Target, a bacterial uracil-DNA glycosylase-like domain-containing protein: MNVVHSFEPIVDEHAHTLILGSMPGVASLAAQQYYAHPRNAFWPIMGALFGAGPELPYEARTERLARSGIAVWDVLKLCTRTGSLDSAIVESSIVANDVANLIAGHPGIDTVLFNGAKAADSYRRYVANAVQQDIECIRLPSTSPAHASLTLEAKTRLWSAALRRERVSGSGE

Starting design, a 65-residue minibinder: SFEAIAEEVMGMVRYERDGLASFAVLDLGIELLRERAGPQDREIVERAEALLREVRREARRRAAR

Structure prediction before any mutation:
Amino acid sequence: MNVVHSFEPIVDEHAHTLILGSMPGVASLAAQQYYAHPRNAFWPIMGALFGAGPELPYEARTERLARSGIAVWDVLKLCTRTGSLDSAIVESSIVANDVANLIAGHPGIDTVLFNGAKAADSYRRYVANAVQQDIECIRLPSTSPAHASLTLEAKTRLWSAALRRERVSGSGE
Amino acid sequence: SFEAIAEEVMGMVRYERDGLASFAVLDLGIELLRERAGPQDREIVERAEALLREVRREARRRAAR
């Protein structure tokens, strides 16, 4: 059983949408990069939507996301876990990131997208009651390779619908 | 399996029950089920559709207060 720690957020002052995972998987922890497993759909989806795909160096991908108004973090700051799966997280070991503080410090954030059920459930449990802004929260299918029920094409359609939600004048036009 | 796909979509719909609505994403989830469903899947698709109608009704009621 290992204590694992999540990363610092990807964020800048223009953020309008925050994407939250639960806790980085083993490959991501080893690489110290968000969603580093070669079969994780996250970066292919960001490639299709923002040009921030796996063909670019990681730092170029994160810069493109931040410039597009997309922030990235995880709900969990640390936990005990055996392996890489969300189901292996020991619930009593969870310390959550202060996501409410991040949202408060970036008043343009009006949308939170959850990369999978554990992120969504953890946000509701540990974060939501401290958030004072009106935030639209959307659970999306996990990009994890362990989540095989939907094709990459179907996941891209759902993620695209959430990320291309109508953004009004003056933001990223 | 189709049941796993339907449970993913219904999990998305259930989560919205307690939050601000983004019905475009949920409508797309239902459309994805319809695209993949065979004749044997009609009942579970109808359950997902009914759940979304219920959640949408609840959201309208909250907005009217």

The site spans target strand residues Phe114 and Glu136 to Leu140, helical residues Ala120 and Arg124, a helical face running from Ala154 to Ala162, and loop residues including Pro141, Ser149 and Leu150. The binder's first helix presents Ile5, Glu8, Met12, Tyr15 and Asp18 along a path from target Ser149 to Arg124. Its connecting loop sets Leu20 and Ser22 beside target Glu136, and its second helix lays Val25, Leu28, Leu32 and Glu35 against the helical face. Every residue numbered above 65 belongs to the target.

All structures and effects on binding are computed rather than measured, each outcome reflecting how a structure prediction model scores the interface. Each trial makes one mutation in the incumbent, the best design so far, and is compared with it.

Trial 1 puts methionine in place of Leu20, in the binder's loop, and predicted binding is about the same. Leucine rests against target Asp134, Ile135 and Glu136, whereas methionine keeps only the contact with Asp134. The other contacts seem to contribute little here, or the flexible hydrophobic replacement compensates for them. The starting design remains the incumbent.

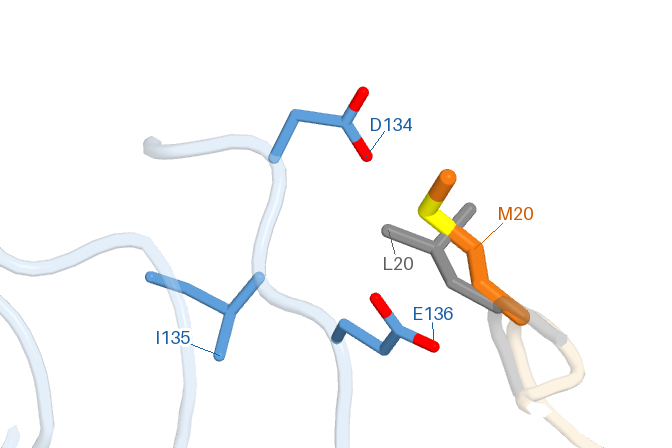
Methionine (orange) in place of binder Leu20 (gray), with target Asp134, Ile135 and Glu136 in blue. Dashes in these pictures mark polar contacts in a single prediction; only those that persist from model to model count as bonds in the text.

Trial 2 puts glutamine in place of Met12, in the first helix, and the modelled interface deteriorates sharply. Methionine makes a hydrophobic contact with target Leu158; glutamine instead hydrogen-bonds to the backbone of Arg139. Elsewhere, binder Tyr15 gains a hydrogen bond to Asp121 but loses its bond to Ala120 and its packing against Phe114 and Arg124, while binder Arg14 comes close to the like-charged Arg139. The new polar bonds probably cannot repay the lost packing and added repulsion. Met12 stays.

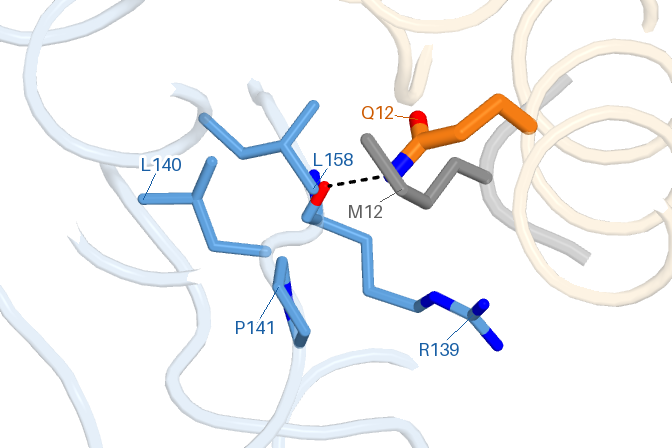
Glutamine in place of binder Met12, with target Arg139, Pro141 and Leu158.

Trial 3, with tryptophan in place of Glu8 in the first helix, gives a far poorer predicted binder. Glutamate forms a salt bridge with target Arg139, hydrogen-bonds to His147 and lies against Pro141. The variant cannot be placed reliably on the target, so its contacts are unknown. A bulky, uncharged indole is plausibly a poor substitute for a carboxylate among these polar partners, and Glu8 is retained.

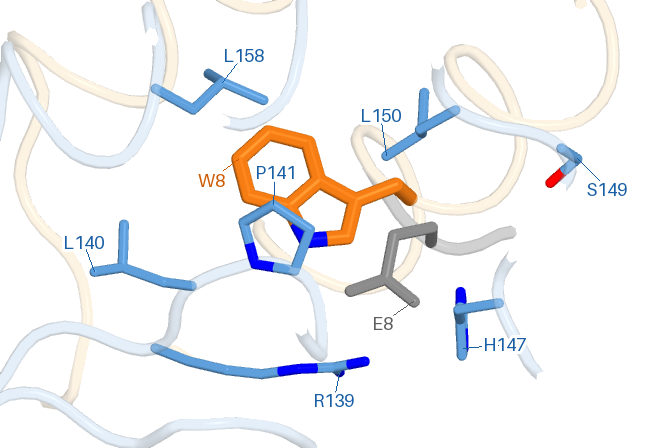
Tryptophan in place of binder Glu8, with target Arg139, Pro141 and His147.

Trial 4 places tyrosine in place of Ile5, early in the first helix, and is predicted to be harmless. Isoleucine contacts target Ser149, while the longer aromatic side chain reaches Leu150 and Ala154. Binder Glu8 also picks up Leu150, but Leu20 loses Asp134 and Ile135. These gains and losses may offset one another, and the incumbent is unchanged.

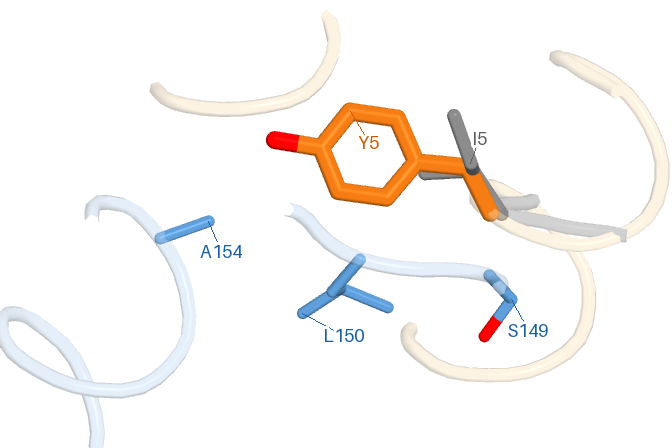
Tyrosine in place of binder Ile5, with target Ser149, Leu150 and Ala154.

Trial 5 has tyrosine in place of Ala21, in the loop, and the variant is predicted to bind much worse. Both residues only graze target Glu136, so the contacts do not explain the result. A large ring might disturb the shape of the loop, though that is conjecture. Ala21 stays.

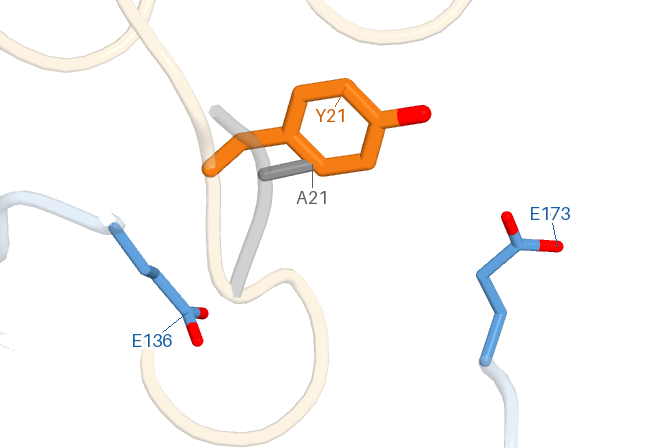
Tyrosine in place of binder Ala21, with target Glu136 and Glu173.

Trial 6, leucine in place of Val25 in the second helix, is far inferior by the score. Valine nestles among target Ile138, Ala161 and Ala162, where strand meets helix, and the leucine variant yields no dependable bound arrangement. Since both side chains are hydrophobic, the likelier difficulty is the greater length and different branching of leucine. Valine is kept.

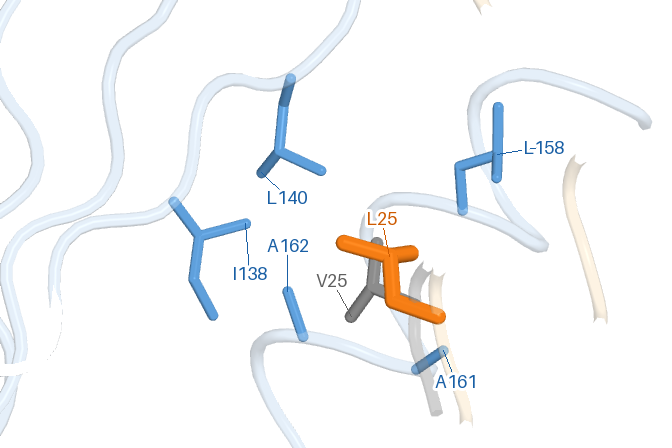
Leucine in place of binder Val25, with target Ile138, Ala161 and Ala162.

Trial 7 puts methionine in place of Val25, and predicted binding is again much worse. The model cannot settle on a placement, leaving nothing to compare with valine's fit against target Ile138 and the two alanines. Methionine is unbranched and flexible, yet shares leucine's extra reach, which suggests that this spot has room only for a short side chain. The incumbent stands.

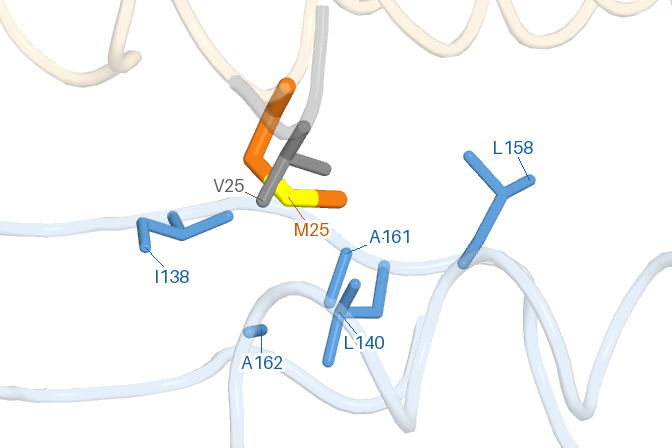
Methionine in place of binder Val25, with target Ile138, Ala161 and Ala162.

Trial 8 introduces proline in place of Leu32, in the second helix, and is predicted to be very harmful. Leucine covers target Ala154, Arg157 and Leu158, whereas the proline variant has no trustworthy docked structure. Proline lacks the amide hydrogen needed for helical hydrogen bonding, so it may distort the helix as well as remove hydrophobic surface. The mutation is discarded.

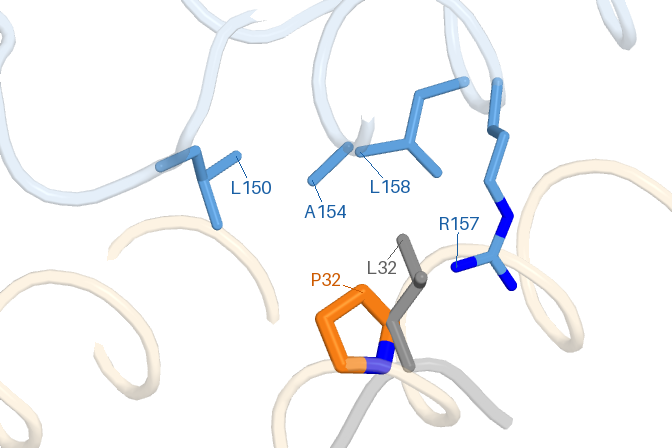
Proline in place of binder Leu32, with target Ala154, Arg157 and Leu158.

In trial 9, with threonine in place of Glu8, the modelled interface deteriorates greatly. Threonine still touches target Pro141, adds Leu150 and hydrogen-bonds to Ser149, but the salt bridge to Arg139 and the bond to His147 are gone. Binder Leu20 also loses Ile135. Together with the tryptophan result, this suggests that glutamate's charge and reach matter in this incumbent, which keeps Glu8.

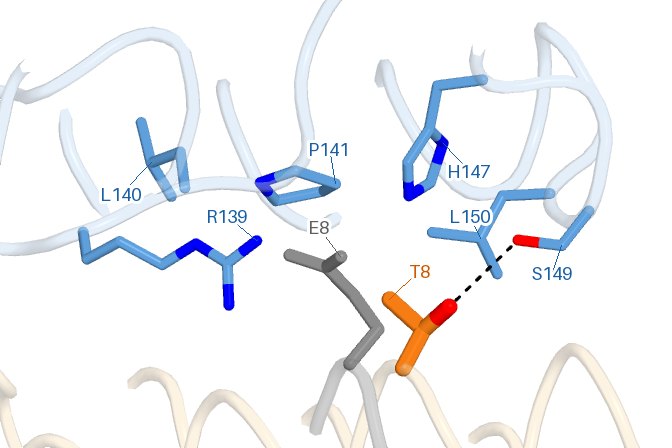
Threonine in place of binder Glu8, with target Arg139, Pro141, His147, Ser149 and Leu150.

Trial 10 puts alanine in place of Ile5 and gives a better predicted binder. Isoleucine lies against target Ser149, while alanine only brushes Ser149 and Leu150, so no added packing accounts for the gain. Alanine favors a helix more than either isoleucine or tyrosine does, which could help at a position whose contacts seem dispensable. The Ala5 variant becomes the incumbent.

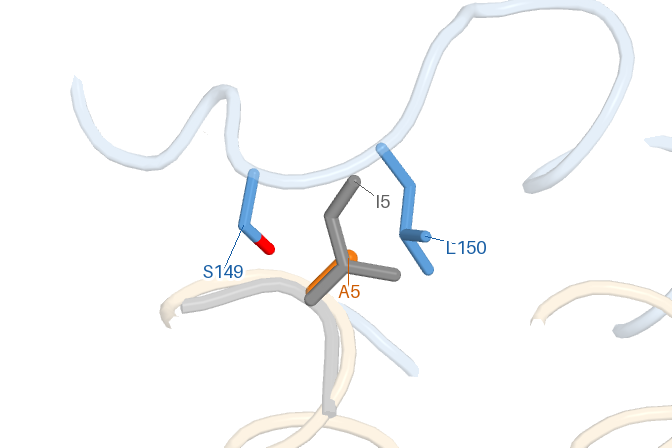
Alanine in place of binder Ile5, with target Ser149 and Leu150.

Trial 11 repeats leucine in place of Val25, now alongside Ala5, and is far inferior by the score. This time the contacts can be read: leucine retains target Ala161 and Ala162 but exchanges Ile138 for Leu158. Binder Met12 also loses a contact that it makes with Arg139 in the incumbent. Both losses involve the target strand, consistent with a longer side chain shifting the binder away from it. Val25 stays.

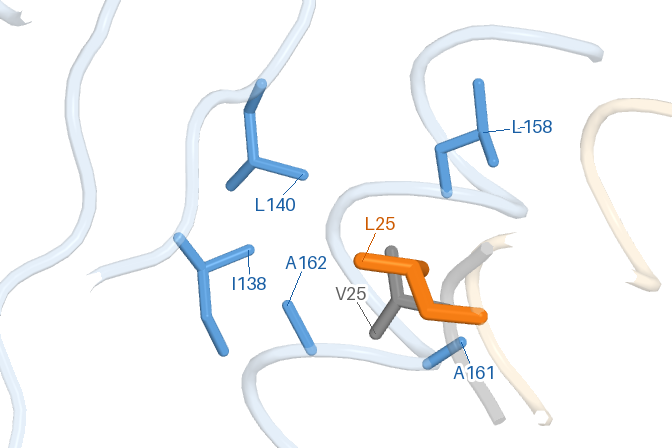
Leucine in place of binder Val25, with target Ile138, Leu158, Ala161 and Ala162.

Trial 12 has arginine in place of Leu32, and the variant is predicted to bind far worse. Its position on the target is too uncertain to assign contacts. Leucine's partners are the nonpolar Ala154 and Leu158 and the positive Arg157, so arginine would probably bring a charge onto a hydrophobic patch and next to a like charge. The incumbent is retained.

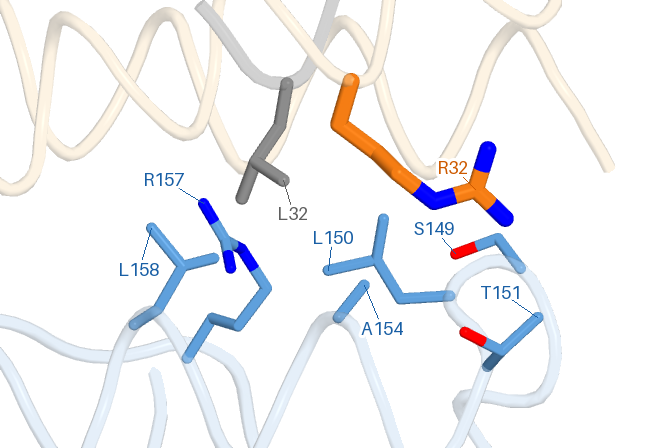
Arginine in place of binder Leu32, with target Ala154, Arg157 and Leu158.

Trial 13, phenylalanine in place of Tyr15 in the first helix, is about level by the score. The ring still lies against target Phe114, Ala120, Arg124 and Arg139, adds Cys137, and the residue's backbone remains bonded to Arg124. Removing the hydroxyl removes the hydrogen bond to the Ala120 backbone, while binder Arg36 gains one to the backbone of Ser149. The hydroxyl thus appears dispensable, but the mutation is not carried forward.

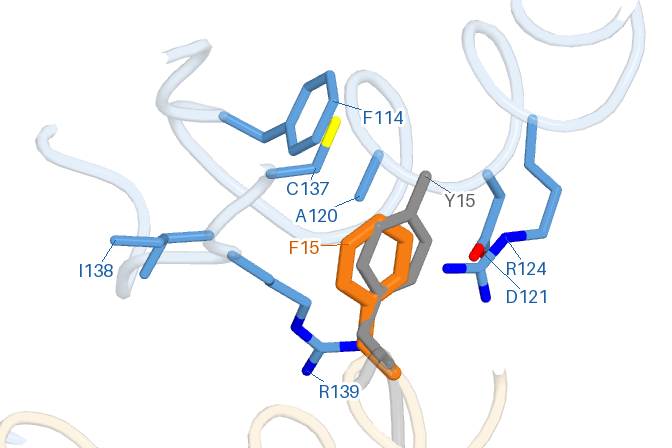
Phenylalanine in place of binder Tyr15, with target Phe114, Ala120, Arg124, Cys137 and Arg139.

Trial 14 puts histidine in place of Ser1, at the binder's amino terminus, and is predicted to be neutral. Serine only skims target Ser149, and histidine finds no consistent partner. Binder Ala21 gains a contact with Glu136 without evident benefit. The terminus seems peripheral to the interface, and Ser1 remains.

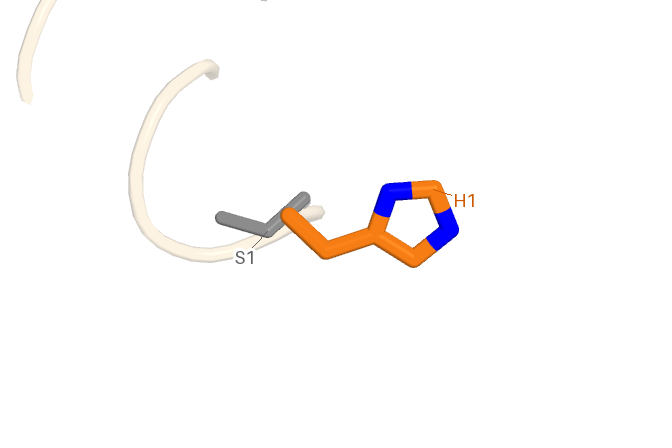
Histidine in place of binder Ser1, with no target residue near enough to be drawn.

In trial 15, with isoleucine in place of Leu32, the modelled interface improves. Both isomers contact target Ala154, Arg157 and Leu158, so the partners alone do not explain the difference. Isoleucine preserves the hydrophobic bulk without arginine's charge or proline's backbone constraint, and its branch nearer the backbone may fit the patch more closely. Ile32 joins Ala5 in the incumbent.

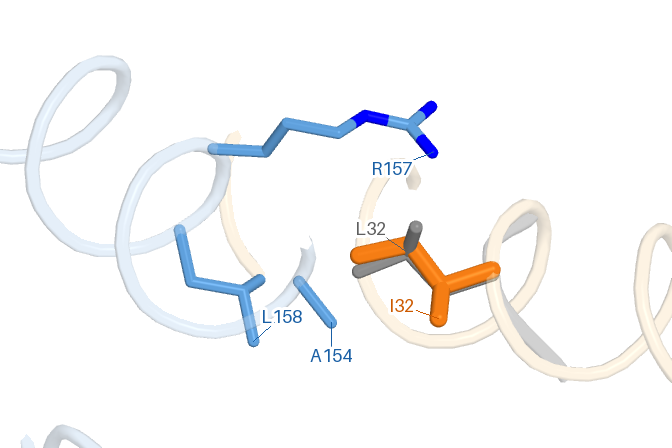
Isoleucine in place of binder Leu32, with target Ala154, Arg157 and Leu158.

Trial 16 puts alanine in place of Tyr15 and is predicted to be helpful. Alanine touches only target Arg139, giving up tyrosine's packing against Phe114, Ala120 and Arg124 and its hydrogen bonds. However, binder Leu20 now reaches Phe114 and Ala120. Binder Met12 trades Arg139 for Pro141, and Ser22 loses its backbone hydrogen bond to Glu136. Removing the ring, which phenylalanine preserves, may let the loop settle into the vacated space, with leucine taking over the hydrophobic role. Ala15 is carried forward.

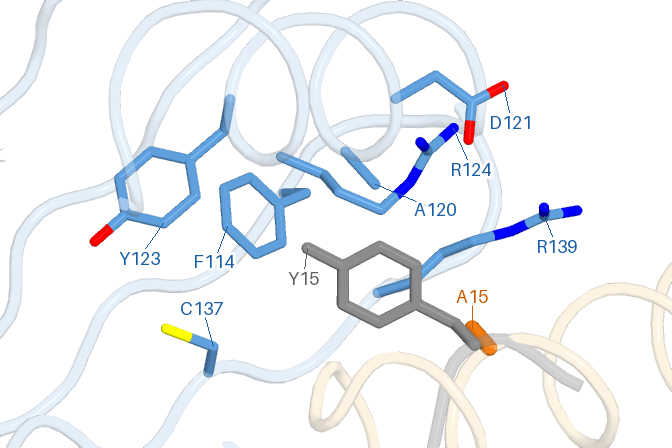
Alanine in place of binder Tyr15, with target Phe114, Ala120, Arg124 and Arg139.

Trial 17 has glutamate in place of Leu28, in the second helix, and predicted binding is essentially unchanged. Glutamate keeps leucine's contacts with target Arg157 and Leu158, adds Ala161 and forms a salt bridge with Arg157. On the first helix, Glu8 exchanges its Arg139 salt bridge and Pro141 contact for Ser149 and Leu150, Ala4 gains Ser149, and Ala15 loses Arg139. One salt bridge may simply be compensating for the other. The incumbent keeps Leu28.

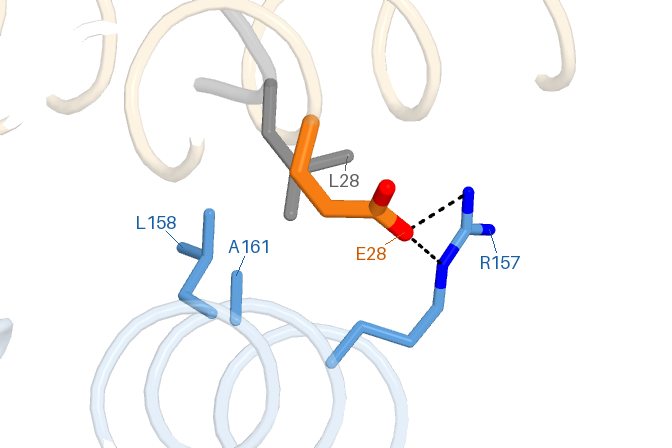
Glutamate in place of binder Leu28, with target Arg157, Leu158 and Ala161.

The best design overall is that of trial 16, with alanine in place of Ile5, alanine in place of Tyr15 and isoleucine in place of Leu32. It is predicted to bind far better than the starting design, and its interface is modelled with confidence.

Final design: SFEAAAEEVMGMVRAERDGLASFAVLDLGIEILRERAGPQDREIVERAEALLREVRREARRRAAR

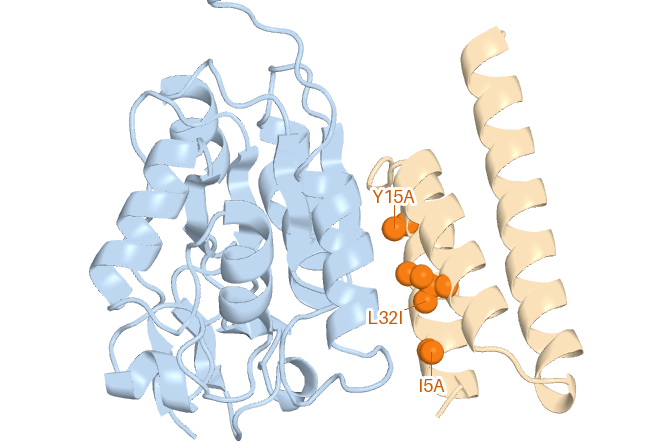
The final complex, with the target pale blue, the binder pale orange and the side chains that differ from the start as orange spheres.

Against this target, the predictions favor a binder with closely fitted hydrophobic side chains flanked by acidic ones. Binder Met12 lies against target Pro141 and Leu158, the compact Val25 fits among Ile138, Ala161 and Ala162, and position 32 covers Ala154, Arg157 and Leu158, with isoleucine preferred to leucine. Position 28 accepts leucine or glutamate. Binder Glu8, Asp18 and Glu35 pair with target Arg139, Arg124 and Arg157, respectively, although only Glu8 is tested by mutation.

The predictions also favor alanine at binder positions 5 and 15, even though larger residues there touch more of the target. In the final model, the loop's Leu20 lies against target Phe114, Ala120 and Cys137, and the backbones of Leu20 and Ala21 hydrogen-bond to those of Arg139 and Cys137, respectively. The mutations to avoid, by these predictions, are longer side chains at 25, polar glutamine at 12, tryptophan or threonine at 8, bulky tyrosine at 21, and proline or arginine at 32.